# Shaping a nanobody against a DinB-like domain

The binder covered a mostly helical surface of the DinB-like domain-containing protein from Enemella evansiae, where charged and nonpolar side chains lay beside an N-terminal loop. All structures and binding outcomes here were computed, and none was checked by experiment.

Target sequence: MYACSECGFGHRLDEAADVPARLRADTAALADLVRAAGVAVTTRPAAETWSPLEYACHVRDVLLTKREQVIEALLAGDEDDPPEARTMHRDERVLLEGYAESDPVTVDRQLRDAAELLASVLERVPPTAWDARLRYGWPTEAVRDLRWLAVHTWHEVRHHMRDVAAQLER

Starting nanobody (VHH): QVQLVESGGGLVQPRGSLRLSCAASGFTISDYLVSWYRQAPGKEREMVSTIGPKGKVKNYSDSVKGRFTISRDNAKNTVYLHMNSLKPEDTAVYYCNAFTDPDDPWGQGTQVTVSS

This is the structural model for those sequences.
């Protein structure tokens, strides 16, 4: 079982069926933590550390990107050469999409909707389709199934809840 | 061995109160964001409340806001959920989790039953 060295999150793939509900609940909790930043919501605590608003934009785009990766894996089926998961271009998006200049109220809505959009797709995955695969590059490149992708996406939400909470508690 | 152990559940009348405890062993809970979840029979496990590592930041689901209070005592390596104004729909097994890397990241939970 893989565990994140930064936040301690363990990737228990046998919990994948619970991820839709956890994404909805934990993304809503993340949105509330971001809102709790108040006037500091756009403030980077250091040049190399995102603001709460930038974290919210990032998690929104993780959810949207992962939704498309789930759909791609389902469409490919059980192929010998599974599709490559496209990168989300994590750092380039910050400037390209103007994360720092985003409206916090709009981002709050988008974040909650992104979670619902992914959760809805995952809830429709038939039991026999959870073995659908794609080539995924993190933490190292490997062929991974939808269980991995679902649990890893939920990890991203929990991971960044910790990042935002740590900033608020300074 | 990393472990979180829930306790303090029980049978309570409507509008009653309970305090749940989440005791950590094998790791220092003050480094972690901790959440309480609950699961009623036949339902998915849902988040109830979250507390930041220092206890300064707290979040609650809409269903429990104003009734439940989360707190932590890092010297005792423990997180608490104080539940007031309990309702029958609060009946569930309650779990805490910091999502550390144990072989079994969910504990056994503690049953809360609010009589109807």

Numbering runs sequentially along each chain, without an antibody scheme. Each round mutated the binder's parent sequence, meaning the best design up to that point.

## Round 1: T100N/D101N

In CDR3, T100 grazed target G8 and G10, while D101 rested on target A3 and made a backbone hydrogen bond with G8. The prediction for T100N/D101N was a large gain in binding.

N100 packed against target C7, F9 and R158 and hydrogen-bonded to the R158 backbone, whereas N101 only brushed G8. Binder N97 gained a hydrogen bond to R158 as binder S35 lost one. CDR3 probably seated better, though neither mutation could be credited alone. Both were carried forward.

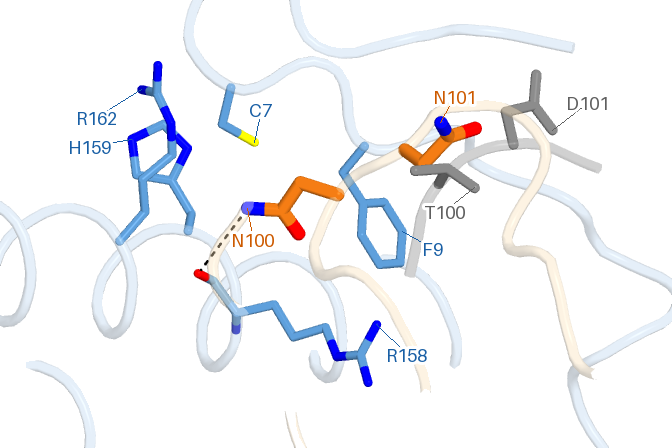
T100N/D101N near target C7, F9 and R158, with the old binder laid onto the new pose, old side chains gray, new ones orange and target residues blue. These views use one predicted model apiece and draw its polar contacts as dashes; a bond that most other predictions lack is treated as absent in the text.

## Round 2: P53V

P53, in CDR2, made only glancing contact with target E169. The binder bearing P53V was predicted to engage the target more tightly than the parent sequence.

The V53 backbone hydrogen-bonded to E169, although binder N100 lost its bond to the R158 backbone. Valine has the backbone NH that proline lacks, which plausibly explains the gain. P53V was kept.

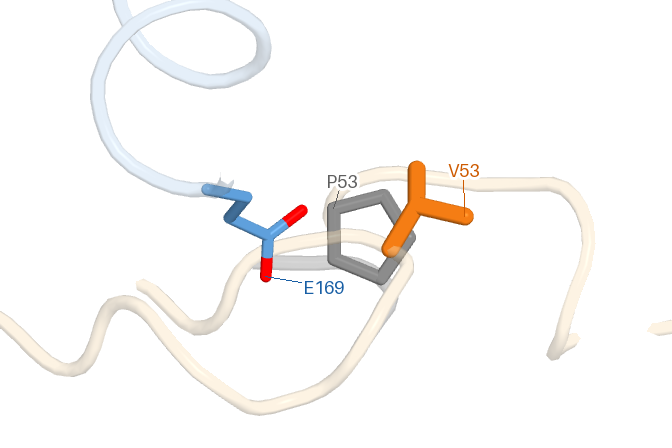
P53V beside target E169.

## Round 3: N100D

N100 lay against target C7 and F9. The N100D variant looked, in the model, like a far worse binder than the parent sequence.

D100 formed a salt bridge with target R162 but left F9, and binder D104 lost its salt bridge to target R158. The added charge may have pulled CDR3 out of place. N100 stayed.

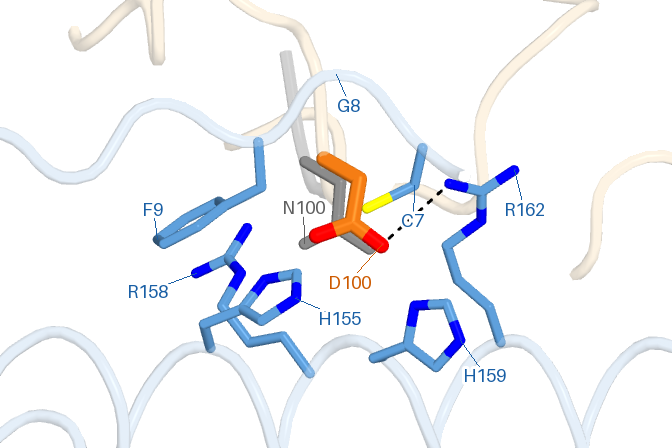
N100D near target C7, F9, R158 and R162.

## Round 4: G52N

G52, in CDR2, scarcely reached target E169. Adding G52N was predicted to cost a great deal of binding.

No reliable pose emerged. The loop may need glycine's small size or backbone freedom here, and G52 was retained.

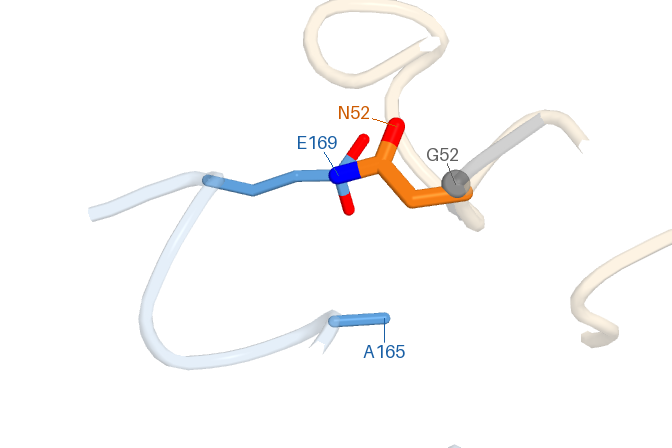
G52N laid onto the earlier design's pose, near target A165 and E169.

## Round 5: G55N

The backbone of G55, also in CDR2, hydrogen-bonded to target E169. The G55N binder was expected to stick much less well than the parent sequence.

N55 kept that bond, so local contacts did not explain the drop, although the distant salt bridge from binder D104 to target R158 disappeared. The mutation was discarded.

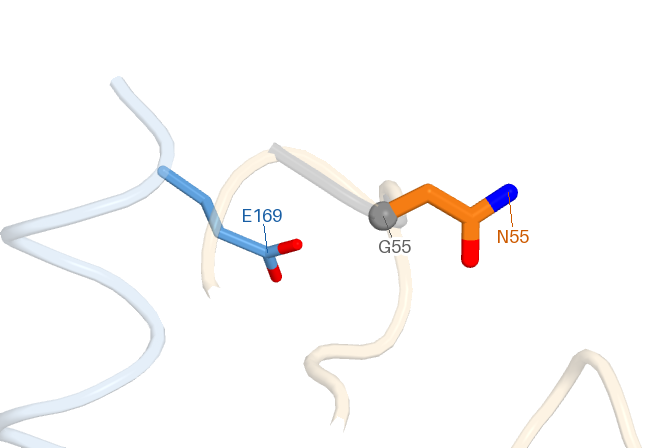
G55N beside target E169.

## Round 6: D104M

D104, in CDR3, formed salt bridges with target R22 and R158 while lying against the like-charged E15. D104M gave a far weaker predicted hit than the parent sequence.

The variant could not be placed with confidence. Methionine would remove the repulsion from E15, but pairing with the arginines apparently mattered more. D104 remained.

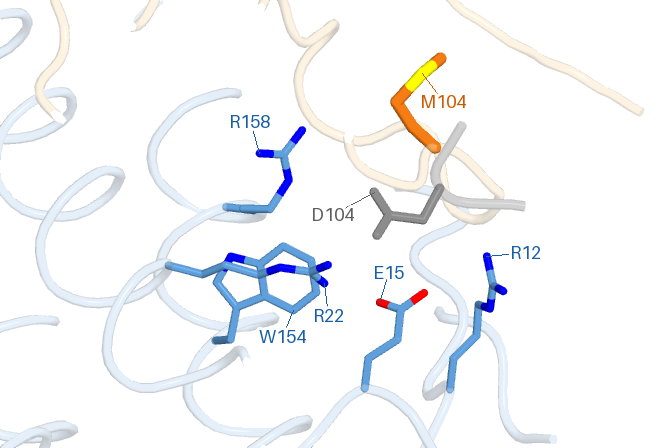
D104M near target E15, R22 and R158.

## Round 7: G52K

This mutation returned to G52 and its faint contact with target E169. The computed verdict on G52K was a large loss.

Lysine might in principle pair with E169, yet no trustworthy pose resulted. As with asparagine, the loop seemed unable to accommodate a side chain here, so glycine stayed.

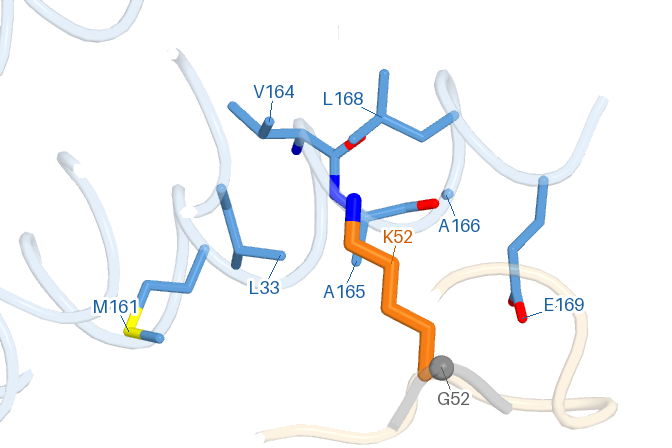
G52K laid onto the earlier design's pose, near target M161, A165 and E169.

## Round 8: N59G/A98T

N59, in CDR2, packed against target D32 and L33 and hydrogen-bonded to the D32 backbone. A98, in CDR3, skimmed target R158. With N59G/A98T, modelled engagement was much looser than for the parent sequence.

T98 gained a backbone hydrogen bond to R158, but G59 held no lasting contact. Binder D62 also lost its salt bridge to target R35, and binder N100 left target F9. Removing the side chain at 59 may have loosened that edge, but the mutations were not tested separately. Neither was kept.

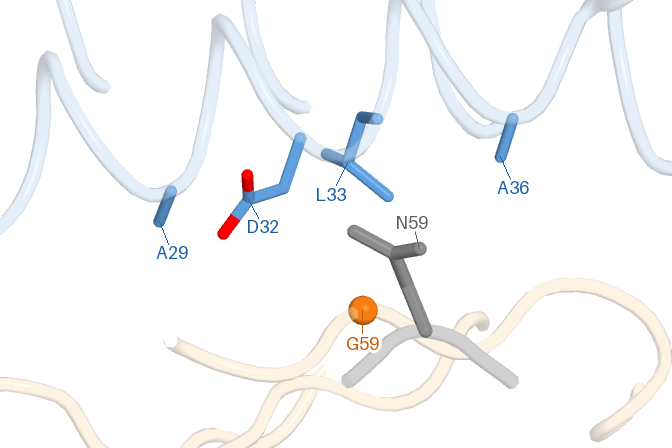
N59G near target A29, D32, L33 and A36.

## Round 9: K54P

K54, in CDR2, leaned on target E169 and hydrogen-bonded to it through the backbone. K54P appeared in the prediction to be a much poorer binder than the parent sequence.

P54 still touched E169 but lost the bond, and a new one from binder K56 to the backbone of target R170 evidently did not compensate. Proline's missing NH was a likely cause, mirroring round 2. K54 was retained.

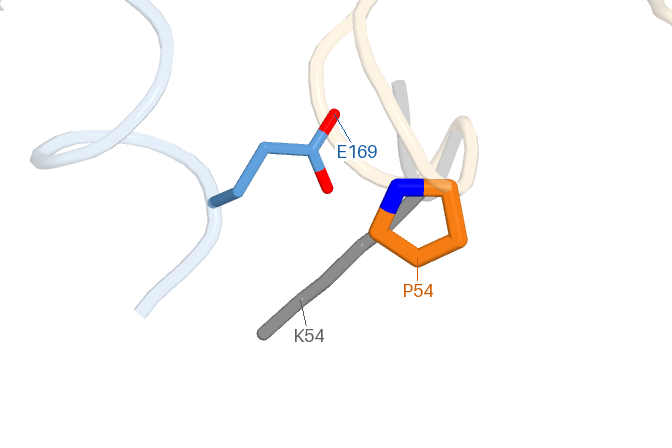
K54P beside target E169.

## Round 10: V57W/D103V

V57, in CDR2, sat against target L168 and E169, with a backbone hydrogen bond to the latter. D103, in CDR3, just brushed target R12. Taking on V57W/D103V meant a large predicted loss of binding.

The model found no dependable pose. Tryptophan may have been too bulky for valine's place, though D103V could also have contributed. Both were dropped.

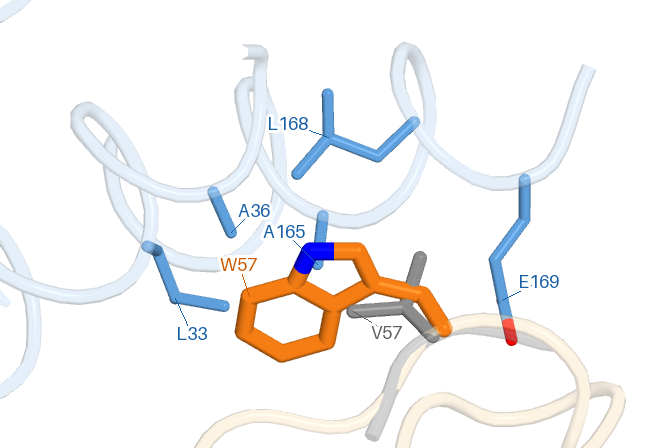
V57W laid onto the earlier design's pose, near target L168 and E169.

## Round 11: D103Y

Here D103, with its marginal contact to target R12, was changed alone. The D103Y binder was predicted to stick about as well as the parent sequence.

Y103 also only grazed R12, suggesting that the position contributed little. The parent sequence was unchanged.

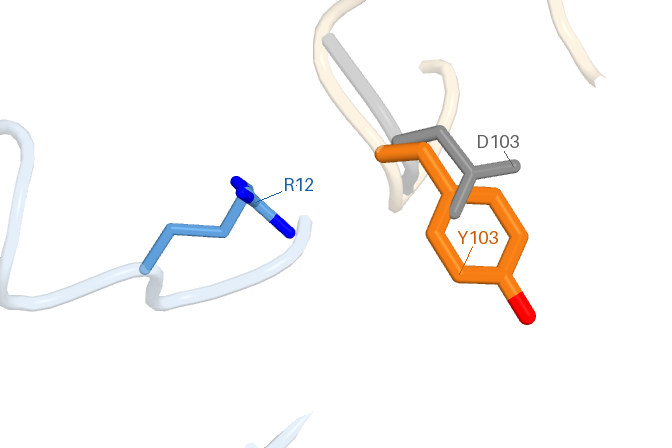
D103Y beside target R12.

## Round 12: N59Q

N59 contacted target D32 and L33, hydrogen-bonding to the D32 backbone. N59Q was computed to be a hit comparable to the parent sequence.

Q59 no longer packed against L33 but still touched and hydrogen-bonded to D32. The longer amide seemed to do much the same job, and N59 stayed.

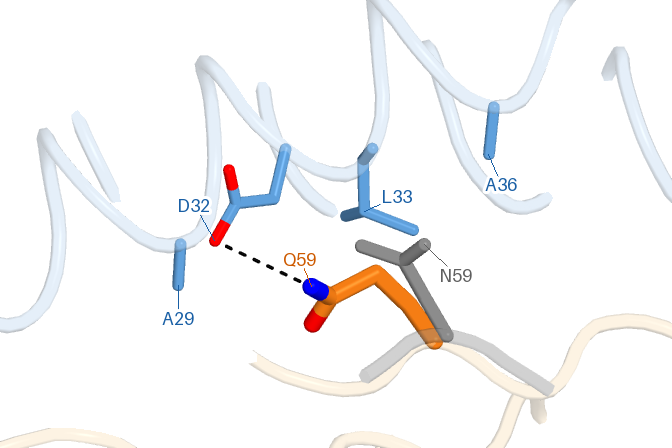
N59Q near target D32 and L33.

## Round 13: L33V

Binder L33, in CDR1, rested against target A165. The predicted effect of L33V on binding was a large loss.

No convincing pose was obtained. Valine is shorter and branches nearer the backbone, so it perhaps could not fill leucine's space against the helix. Leucine was kept.

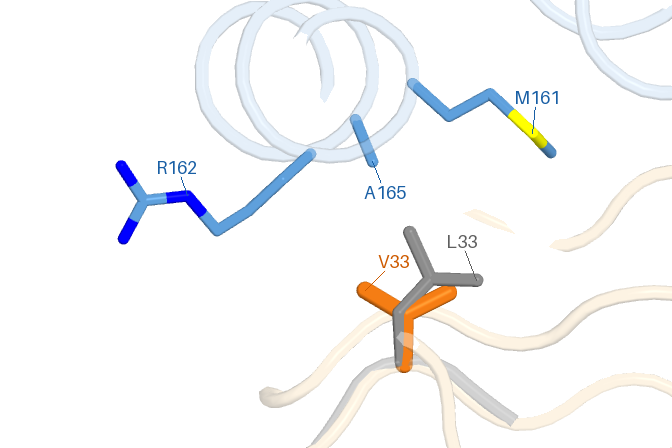
L33V laid onto the earlier design's pose, near target M161, R162 and A165.

## Round 14: D103N

D103 lay at the fringe of target R12. The binder bearing D103N was modelled as engaging about as tightly as the parent sequence.

N103 made the same faint contact. Together with D103Y, this suggested that the charge was dispensable, but neither replacement was adopted.

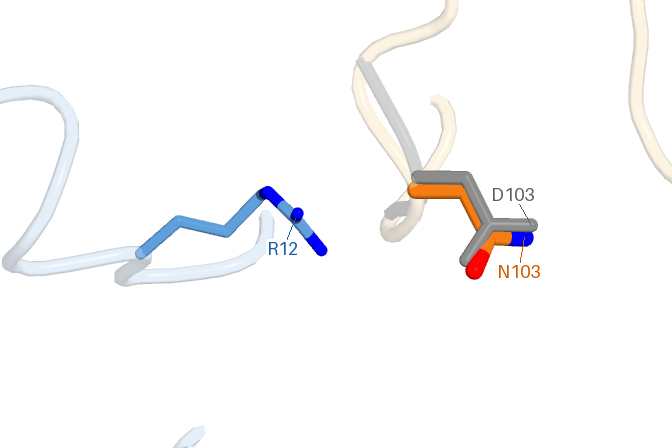
D103N beside target R12.

## Round 15: F99W

F99, in CDR3, packed against target R158 and M161. The F99W variant looked like a better binder than the parent sequence in the prediction.

W99 preserved those contacts and also reached target D26 and A29, while binder N100 regained its hydrogen bond to the R158 backbone. The larger ring probably filled the space between the helices more fully. F99W was carried forward.

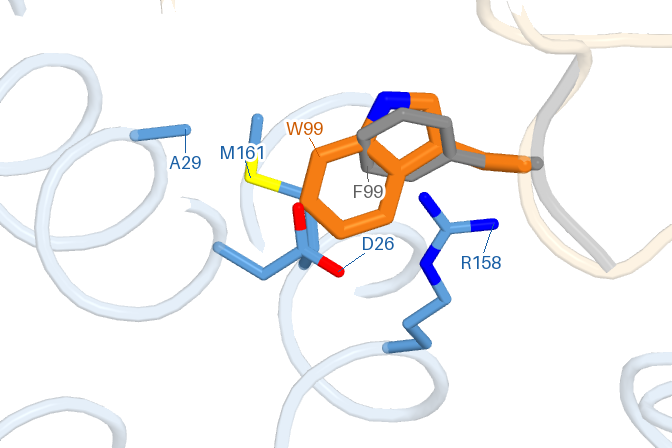
F99W among target D26, A29, R158 and M161.

## Round 16: D104P

D104 still bridged target R22 and R158, next to E15. Introducing D104P was predicted to weaken binding severely.

P104 made no persistent target contact, and binder E44 came away from target R24. As with methionine, losing the carboxylate was the likely cause, perhaps compounded by proline's rigidity. D104 stayed.

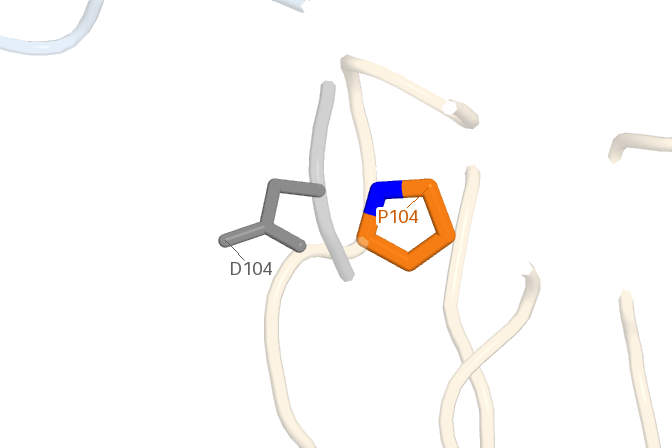
D104P with the old binder laid onto the new pose and no target residue close enough to draw.

## Round 17: N97Y/D104G

N97, at the base of CDR3, hydrogen-bonded to target R158, and D104 paired with R22 and R158. The N97Y/D104G binder was expected to stick far worse than the parent sequence.

Its pose was too uncertain to interpret. The loss fitted the other D104 replacements, but the share due to N97Y was unknown. Neither mutation was kept.

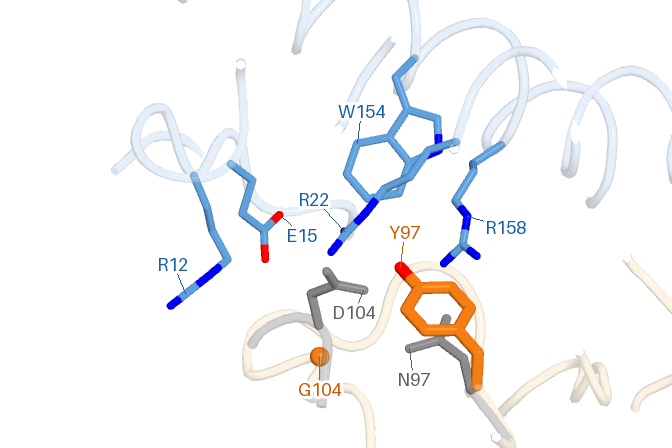
N97Y/D104G laid onto the earlier design's pose, near target R22, W154 and R158.

## What the target wants from a binder

The best design carried P53V/F99W/T100N/D101N. Its interface was modelled with confidence, and its predicted binding was far better than the starting nanobody's.

Final sequence: QVQLVESGGGLVQPRGSLRLSCAASGFTISDYLVSWYRQAPGKEREMVSTIGVKGKVKNYSDSVKGRFTISRDNAKNTVYLHMNSLKPEDTAVYYCNAWNNPDDPWGQGTQVTVSS

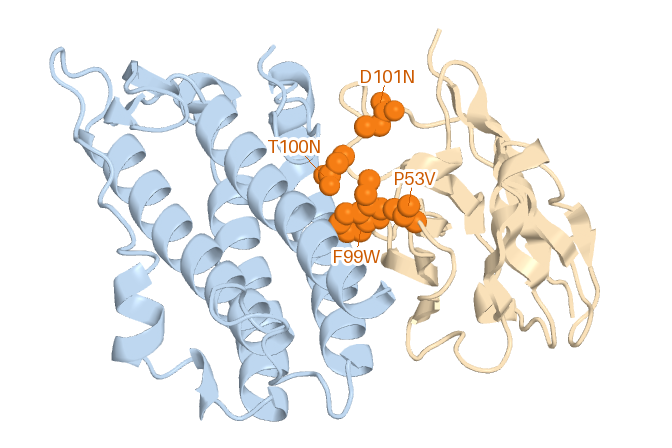
The final complex, with the target pale blue, the binder pale orange and side chains that differ from the start as orange spheres.

The predictions favored a binder that surrounded target R158. Binder Y37 and N97 hydrogen-bonded to it, a large aromatic at 99 packed against it and M161, and a neutral amide at 100 linked it to the N-terminal loop. Aspartate at 104 paired with both R158 and R22.

At target E169, they favored backbone hydrogen bonds from binder residues 53 to 57, with glycines at 52 and 55. Leucine at binder position 33 covered target M161 and A165, and either amide at 59 served for target D32. Position 103 accepted tyrosine or asparagine with little effect.

The predictions argued against proline at 53 or 54, replacing either glycine, shortening binder L33, putting aspartate at 100 and giving up the carboxylate at 104.